# Reading a nanobody interface, one substitution at a time

The target is a bacterial methylated-DNA–protein-cysteine methyltransferase, an enzyme that repairs alkylated DNA. The binder is a nanobody, a single antibody domain that binds mostly through three loops, CDR1 to CDR3, held by a framework.

Target sequence: MKFLTTPDYVRFTTPLGPMLAAATDQGICGLWFDGQRHQPDMAAWKQAPQHPLLQQTADFMDAYFAGGKLAFTLPLDLAGGTPFQQAVWQALLQIPPGATTSYGALSHSLGRPSAVRAVAGAVGRNPVSVLVPCHRVLGMDGSLTGYAGGLERKTALLQLEGVRV

Starting nanobody: QVQLVESGGGSVQAGGSLRLSCAASGYISSDAAIAWFRQAPGKGDERVAVIRLRSGRTNYADSVKGRFTISQDNAKNTVYLQMNSLKPEDTALYYCASLGTDEDGKPRFNWGQGTQVTVSS

Predicted starting complex, target first:
């Protein structure tokens, strides 16, 4: 994942541990649990606690963990991904809370039924945890398979959304 | 590890009220969320109400909005569900769940065993 401009960021707490949200001038470009796999090197990034978009994102996450149903309407900046990654992440955005899909079904919806491993790779590299809902993708047998934030978090997110796993 | 024990269930006629309690023992993070769920006969689980312990922010299912109130008593480590204007369709096993981190900072989702609520017409 390559960020086209240096992001601003903020840290905040959640029931599942601390998170970091990041933004460019185009929108939210990152949302990670602390210590999550594929978390980028942030040495050059600027902490921006008063950034309006980042504050709105933290507030949305507070509402999400309170069981809120508000749609996330703030802009996302996914341009740091390859065209294939962006297509996968856009397809993830169509999965509502309480629904799940499989890696195979997701691949079929993208017109790439033979590319399941590549799709799974892109799902795992999702830069905007929760808001781009990669936690809603399961194995065909209903198994959790993997999650960059850990399977305990994937389980908790799904259960919060009303999915038994 | 947190342990959750529900109480306050029982039988009531339509239009009545009940107050459920969810008592937590063991460690609960101040950032935790506590939820009430219910499972009605022949239906899946429904998340009824949620409260964030730190902020006090709440949310309700549309089916109970205006009739049920979730609240907390931090001194007793207890979360309540006040259920007013009860209807036969509110009949269900009610159980609470916690979403938080354990003492080692590991994320955990824990369930209580539940308390039965029966509303007769």
């Amino acid at each position: 994942m390559k960020f086209l401009t240096t992001p601003d960021y903020v840290r905040f707490t959640t029931p599942l541990g601390p998170m970091l949200a990041a933004a460019t001038d185009q929108g939210i470009c990152g949302l990670w649990f602390d210590g999550q796999r594929h978390q980028p090197d942030m040495a050059a990034w600027k902490q921006a606690p008063q950034h309006p978009l980042l504050q709105q994102t933290a507030d949305f996450m507070d509402a999400y963990f309170a069981g809120g149903k508000l749609a996330f309407t703030l802009p996302l900046d996914l341009a740091g991904g390859t065209p294939f990654q962006q297509a996968v992440w856009q397809a993830l955005l169509q999965i509502p809370p309480g629904a799940t899909t499989s890696y195979g079904a997701l691949s079929h919806s993208l017109g790439r039924p033979s590319a399941v491993r590549a799709v799974a790779g892109a799902v795992g590299r999702n830069p905007v945890s929760v808001l781009v809902p990669c936690h809603r993708v399961l194995g065909m047998d209903g198994s959790l398979t993997g999650y960059a934030g850990g399977l305990e978090r994937k389980t908790a997110l799904l259960q919060l959304e009303g999915v038994r796993v | 590890q947190v342990q959750l024990v529900e109480s306050g269930g029982g039988s009531v006629q339509a239009g009545g009220s009940l107050r459920l309690s969810c008592a937590a023992s063991g460690y609960i993070s101040s950032d935790a969320a506590i939820a009430w769920f219910r499972q009605a006969p022949g239906k899946g689980d429904e998340r009824v109400a949620v409260i964030r312990l730190r902020s006090g922010r709440t949310n309700y299912a549309d089916s109970v909005k205006g009739r049920f109130t979730i609240s907390q008593d931090n001194a007793k480590n207890t979360v309540y569900l006040q259920m007013n204007s009860l209807k036969p369709e509110d009949t269900a096993l009610y159980y609470c769940a916690s979403l938080g981190t354990d003492e080692d900072g590991k994320p955990r989702f824990n369930w209580g065993q539940g308390t039965q609520v029966t509303v007769s017409s």

Everything here, structures and outcomes alike, comes from a structure prediction model rather than an experiment, and real binding may differ.

Residues are numbered sequentially along each chain. The site on the target combines an acidic helix (Asp59, Asp62, with Ala63, Phe65 and Ala66), a loop from Thr13 to Gly17, a glycine-rich turn at Gly67 and Gly68, and a later helix running from Glu152 to Glu161. In the starting model, the binder's CDR2 arginines face the acidic helix, while CDR3 lies along the Pro15 loop and the later helix.

Each candidate below changes the template, meaning the best design so far.

## Arg52Gly/Arg57Thr

What happens when two CDR2 arginines become glycine and threonine?

Result: the pair is predicted to be deleterious, and the template stays as it is. Arg52 packs against target Pro15, Phe65 and Ala66 and forms a salt bridge with Asp62; Gly52 has only a slight contact with Ala66. Arg57 bridges Asp59 and Asp62, whereas Thr57 merely packs on Ala66. Losing two positive charges beside an acidic helix probably hurts, though the pair cannot show which loss matters more.

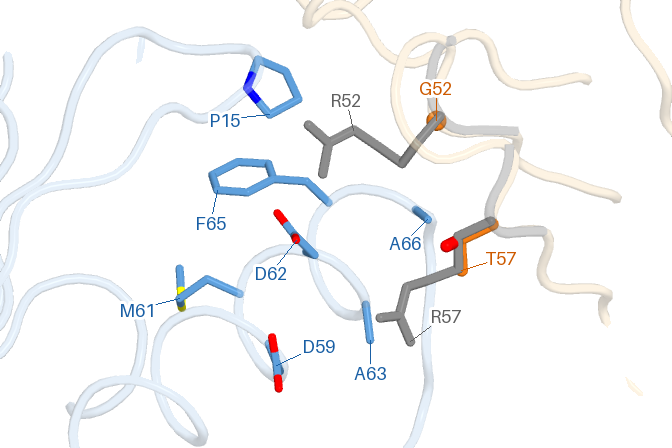
Arg52Gly/Arg57Thr near target residues Pro15, Asp59, Asp62 and Ala66, with the old side chains gray, the new ones orange and the target's residues blue. The close-ups each come from a single predicted structure, whose polar contacts are dashed; some don't hold up in repeat predictions, and the text doesn't count them.

## Pro107Asp

How does the site respond to an aspartate at position 107, in CDR3?

Result: this is a far poorer predicted binder, so the template is unchanged. Pro107 packs on target Leu16 and Arg153. With Asp107 the model no longer places this part of the interface reliably, so its new contacts cannot be read. A plausible reason is that a charged side chain is a poor substitute for proline against Leu16.

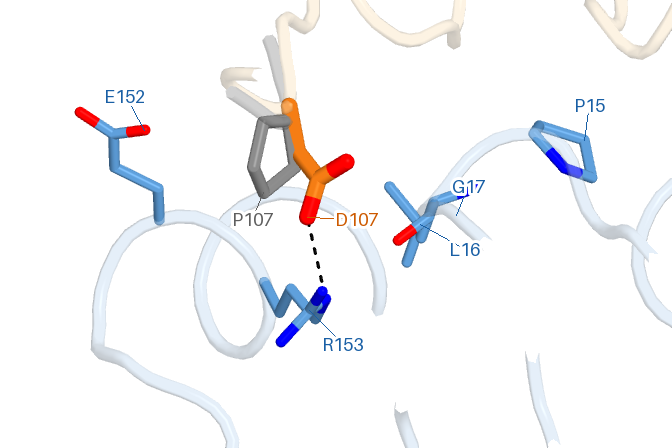
Pro107Asp near target residues Leu16, Glu152 and Arg153.

## Arg52His

What if Arg52 in CDR2 becomes histidine?

Result: the substitution is predicted to be neutral, and the template is kept. His52 still packs on Pro15, Asp62 and Ala66 but gives up the salt bridge to Asp62. Its neighbors shift too: the binder's Arg54 now pairs with Asp62 and hydrogen-bonds to the backbone of Thr13, while Arg57 loses its salt bridges. Arg54 may be making up for some of what is lost.

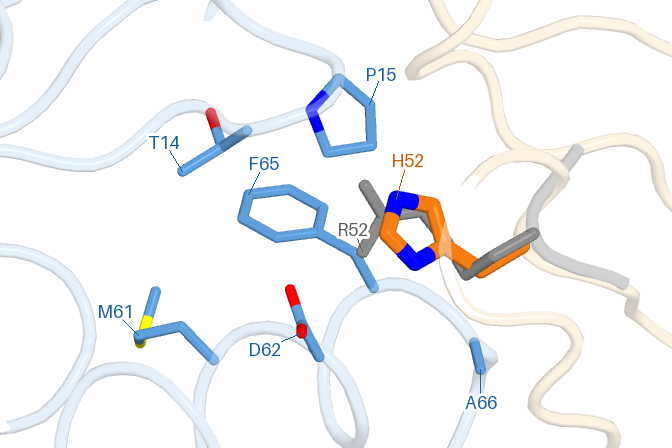
Arg52His near target residues Pro15, Asp62, Phe65 and Ala66.

## Asp31Glu

In CDR1, what does glutamate do in place of aspartate at position 31?

Result: the candidate is favored by the calculation and becomes the new template. Asp31 hydrogen-bonds to target Thr13; Glu31 keeps that bond and also packs on the threonine. Elsewhere, Arg52 loses a hydrogen bond to the backbone of Asp62, and Pro107 its packing on Leu16. The likely benefit is reach, since glutamate carries the same charge on a longer side chain.

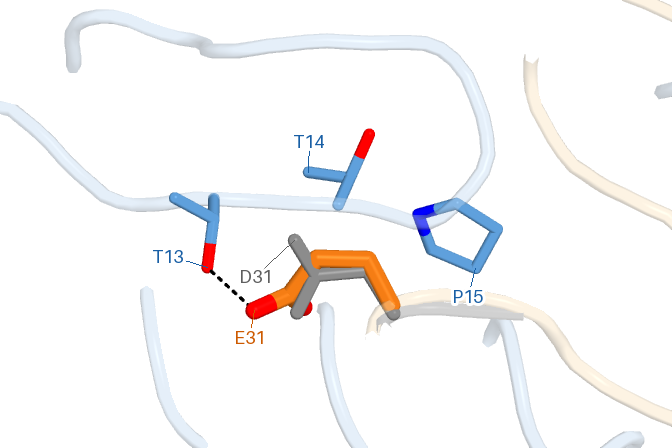
Asp31Glu near target residues Thr13, Thr14 and Pro15.

## Arg57Tyr

How does a tyrosine fare at position 57, opposite the acidic helix?

Result: a large predicted loss, and the Glu31 template stands. Tyr57 still packs on target Ala63 and Ala66, but both salt bridges, to Asp59 and Asp62, are gone. The aromatic ring offers surface without the positive charge, which probably suits this acidic patch badly.

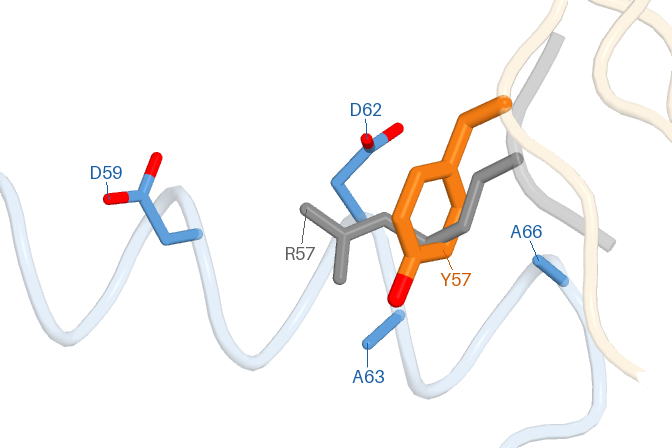
Arg57Tyr near target residues Asp59, Asp62, Ala63 and Ala66.

## Val50His

What does histidine do at position 50, at the start of CDR2?

Result: it is predicted to be strongly damaging, and the template does not change. Val50 packs on target Ala66. His50 does so as well, and adds Gly67, while the binder's Ser55 loses a hydrogen bond to Asp62. The direct contacts therefore do not explain the size of the drop; a bulkier, more polar ring in a small nonpolar spot may be the problem.

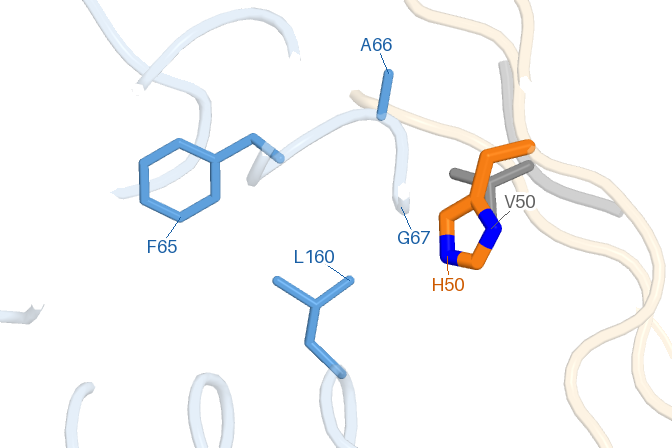
Val50His near target residues Phe65, Ala66, Gly67 and Leu160.

## Ile28Leu/Arg54Lys

What comes of changing Ile28 in CDR1 to leucine and Arg54 in CDR2 to lysine together?

Result: the pair is a better predicted binder, and both substitutions enter the template. Position 28 has no steady contact with the target before or after. Arg54 has a salt bridge with Asp62, which Lys54 exchanges for a hydrogen bond to Thr13. The contacts do not make the gain obvious, and nothing here separates the two contributions. Asp62 does still have Arg57 as a partner, which may soften the loss.

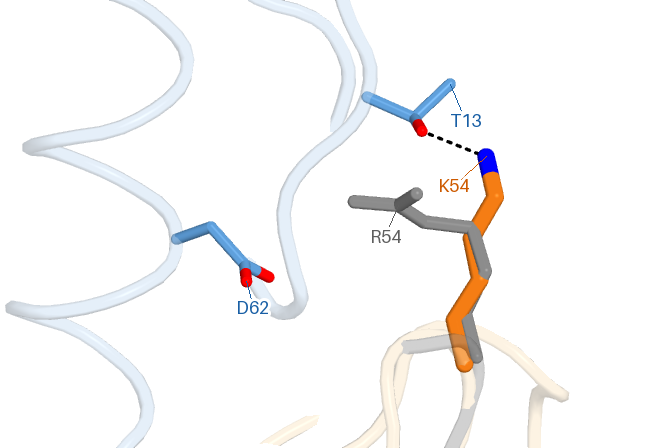
Arg54Lys, from the Ile28Leu/Arg54Lys candidate, near target residues Thr13 and Asp62.

## Arg57Ser/Leu99Asp

What follows from serine at position 57 and aspartate at position 99, in CDR3?

Result: the combination is strongly disfavored by the calculation, leaving the template as it was. Arg57 holds Asp59 and Asp62, and Leu99 packs on Pro15, Leu16, Phe65, Ala156 and Leu160. Neither replacement is placed with confidence, so the new contacts are unknown. Removing a positive charge near acids and putting a negative one among nonpolar residues could each contribute.

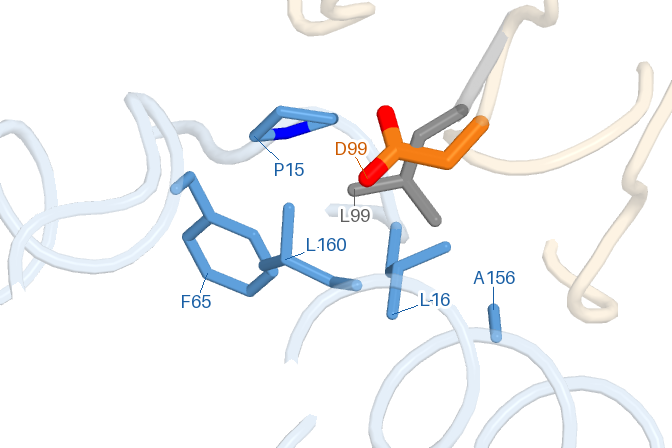
Leu99Asp, from the Arg57Ser/Leu99Asp candidate, laid onto the earlier design's pose near target residues Pro15, Leu16, Phe65, Ala156 and Leu160.

## Leu99Ala

And what if Leu99 becomes alanine, with Arg57 left alone?

Result: a predicted gain, and Ala99 joins the template. That is surprising from the side chain alone, because Leu99's broad packing shrinks to light contact with Pro15 and Leu16. Other binder residues gain, however: Phe109 packs on Leu160, Asn59 packs on Gly68, and the binder's Asp62 forms a salt bridge with target Lys69. The smaller side chain may leave room for this rearrangement.

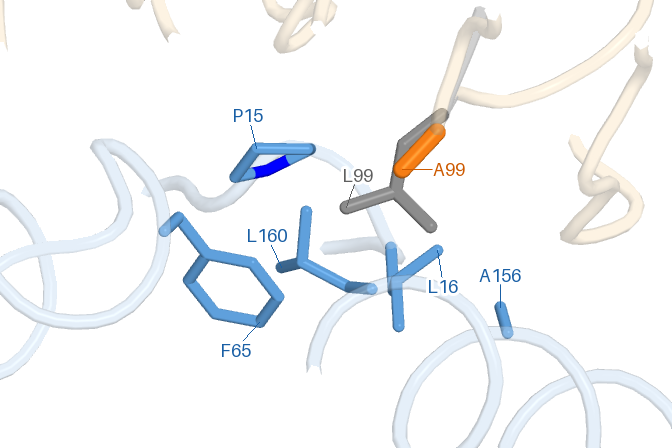
Leu99Ala near target residues Pro15, Leu16, Phe65, Ala156 and Leu160.

## Phe109Leu

Does the identity of the nonpolar residue at position 109, late in CDR3, matter?

Result: leucine is a far poorer predicted binder here, and the template holds. Phe109 packs on target Ala156, Gln159 and Leu160; Leu109 reaches only Thr155 and Ala156. The binder's Asn59 and Asp62 also lose their polar contacts with Ala66 and Lys69. Leucine is nonpolar too, so the missing piece may be the larger, flat aromatic ring.

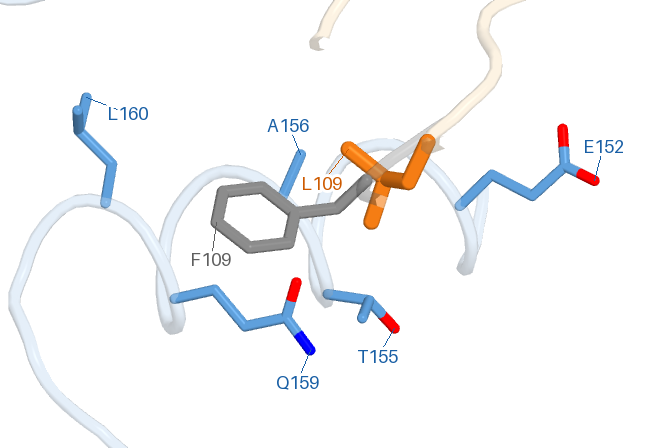
Phe109Leu near target residues Thr155, Ala156, Gln159 and Leu160.

## Val50Ser

How does a small polar residue, serine, behave at position 50?

Result: the change is predicted to be highly deleterious, so the template remains. Val50 packs on Ala66 and Gly67, and Ser50 replaces that with a hydrogen bond to the backbone of Ala66. Asn59 loses its own bond to that backbone, and the binder's Asp62 lets go of Lys69. As with histidine, a polar group seems a poor trade for valine's nonpolar surface.

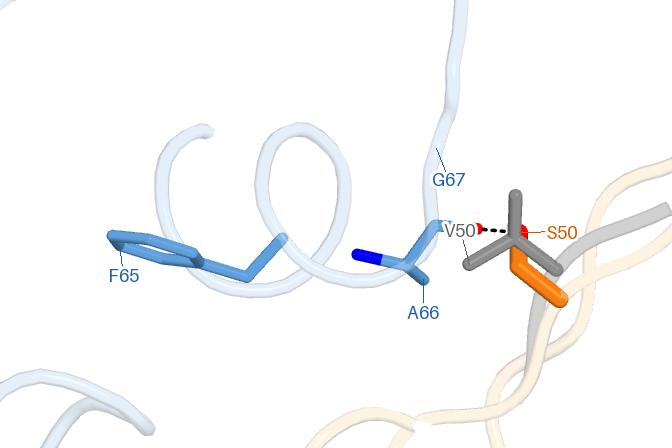
Val50Ser near target residues Phe65, Ala66 and Gly67.

## Arg57Lys

Is lysine, also positively charged, equivalent to arginine at position 57?

Result: not by this prediction, which shows a large loss; the template is retained. Lys57 packs on Ala63 and Ala66 but makes neither salt bridge, to Asp59 or Asp62. Arginine's wider charged group is probably better able to serve two acids at once.

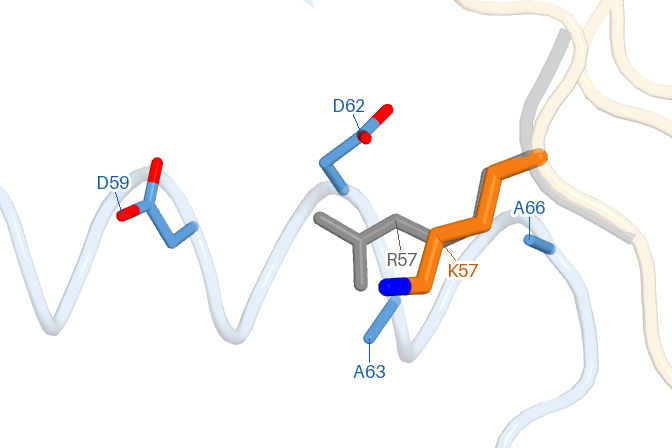
Arg57Lys near target residues Asp59, Asp62, Ala63 and Ala66.

## Ser55Val/Arg57Lys

What happens when the same lysine arrives with valine at position 55, also in CDR2?

Result: this pair too is predicted to be severely damaging, and the template stays put. Ser55 hydrogen-bonds to target Asp62, while Val55 has no steady contact. Lys57 keeps a salt bridge with Asp62 this time but not with Asp59. Valine cannot replace the serine's hydrogen bond, though Arg57Lys alone already fares far worse, so valine's share is unclear.

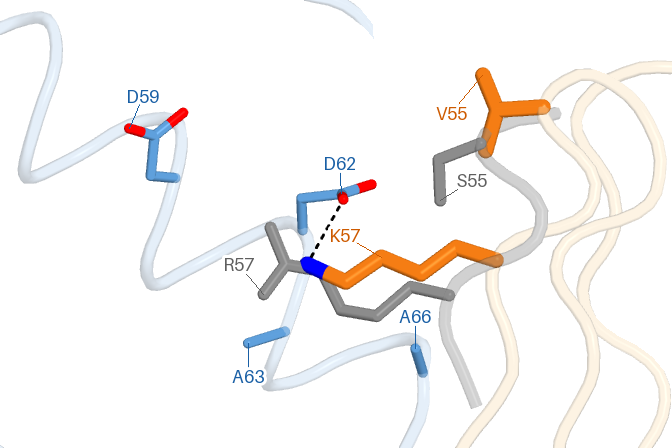
Ser55Val/Arg57Lys near target residues Asp59, Asp62, Ala63 and Ala66.

## Phe109Tyr

What does one added hydroxyl do at position 109?

Result: tyrosine brings a large predicted loss, and the template is unchanged. Tyr109 still packs on Ala156 and Gln159 and gains a hydrogen bond to Gln159, but its packing on Leu160 disappears. Asn59 and Pro107 also lose contacts, with Ala66 and Leu16. The polar hydroxyl may sit badly beside Leu160.

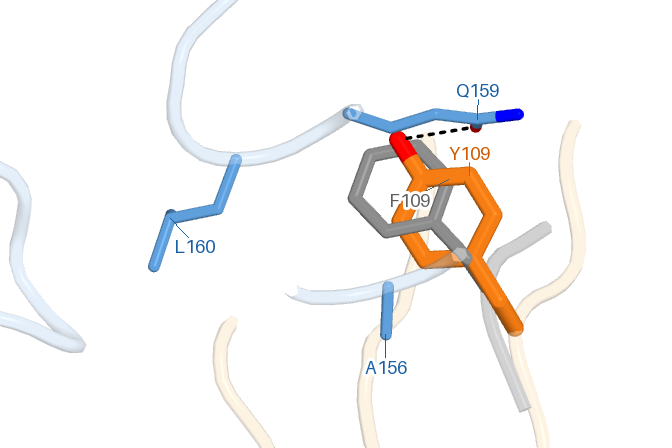
Phe109Tyr near target residues Ala156, Gln159 and Leu160.

## Gly100Asp/Phe109Tyr

What if that tyrosine is joined by aspartate at position 100, in CDR3?

Result: the double substitution is strongly disfavored, and the template carries through. Asp100 grazes Pro15 and Leu16 much as Gly100 does. Tyr109 again loses Leu160, now without the hydrogen bond to Gln159, and the framework's Tyr95 and Trp111 lose packing on Arg164 and Gln159. Since Phe109Tyr alone is similarly poor, the effect of Asp100 cannot be isolated.

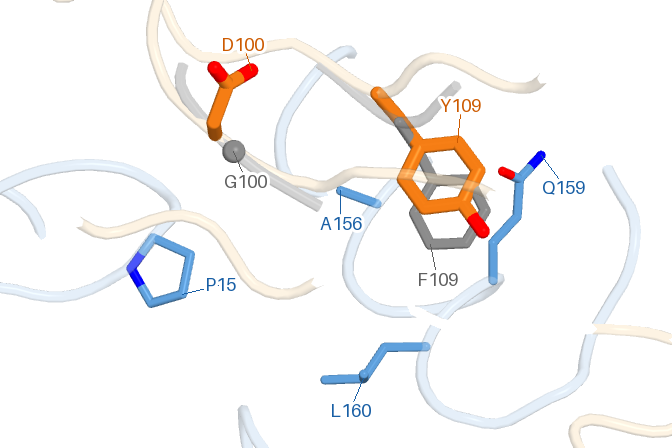
Gly100Asp/Phe109Tyr near target residues Pro15, Ala156, Gln159 and Leu160.

## The final design

The best design carries Ile28Leu, Asp31Glu, Arg54Lys and Leu99Ala, and is a far better predicted binder than the starting nanobody.

Final nanobody: QVQLVESGGGSVQAGGSLRLSCAASGYLSSEAAIAWFRQAPGKGDERVAVIRLKSGRTNYADSVKGRFTISQDNAKNTVYLQMNSLKPEDTALYYCASAGTDEDGKPRFNWGQGTQVTVSS

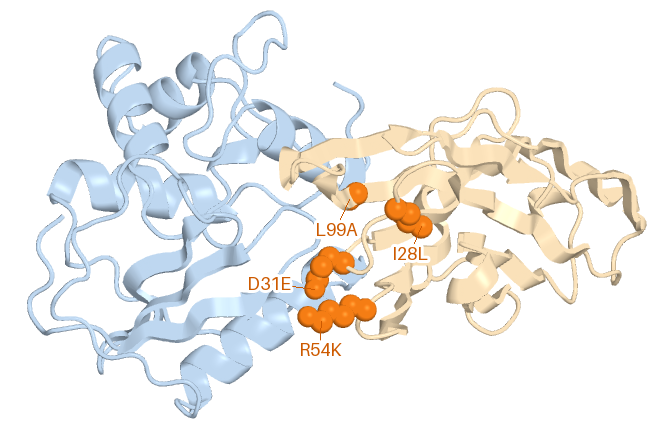
The whole final complex, with the target pale blue, the binder pale orange and the side chains that differ from the start shown as orange spheres.

## What this target wants from a binder

The predictions favor arginine at position 57, facing Asp59 and Asp62. Tyrosine and lysine each fare far worse there, and the pairs containing threonine or serine also lose. Position 52 is more forgiving: histidine is neutral, while glycine has been seen only in a losing pair.

Position 50 favors a compact nonpolar side chain against Ala66 and Gly67; both polar replacements are costly. Position 109 favors phenylalanine specifically, since leucine lacks the ring and tyrosine adds polarity. At position 107, proline is preferred to aspartate beside Leu16 and Arg153.

At position 31, a glutamate that can both bond to and pack on Thr13 is favored. At position 99, alanine beats leucine, a reminder that more packing is not always better. Aspartate there looks risky, but it was combined with the loss of Arg57. The benefit of Leu28 with Lys54 belongs to the pair until each is modelled alone.

In short, the calculation favors keeping arginine opposite the acidic helix and nonpolar side chains at positions 50, 107 and 109, and avoiding polar or acidic replacements at those three.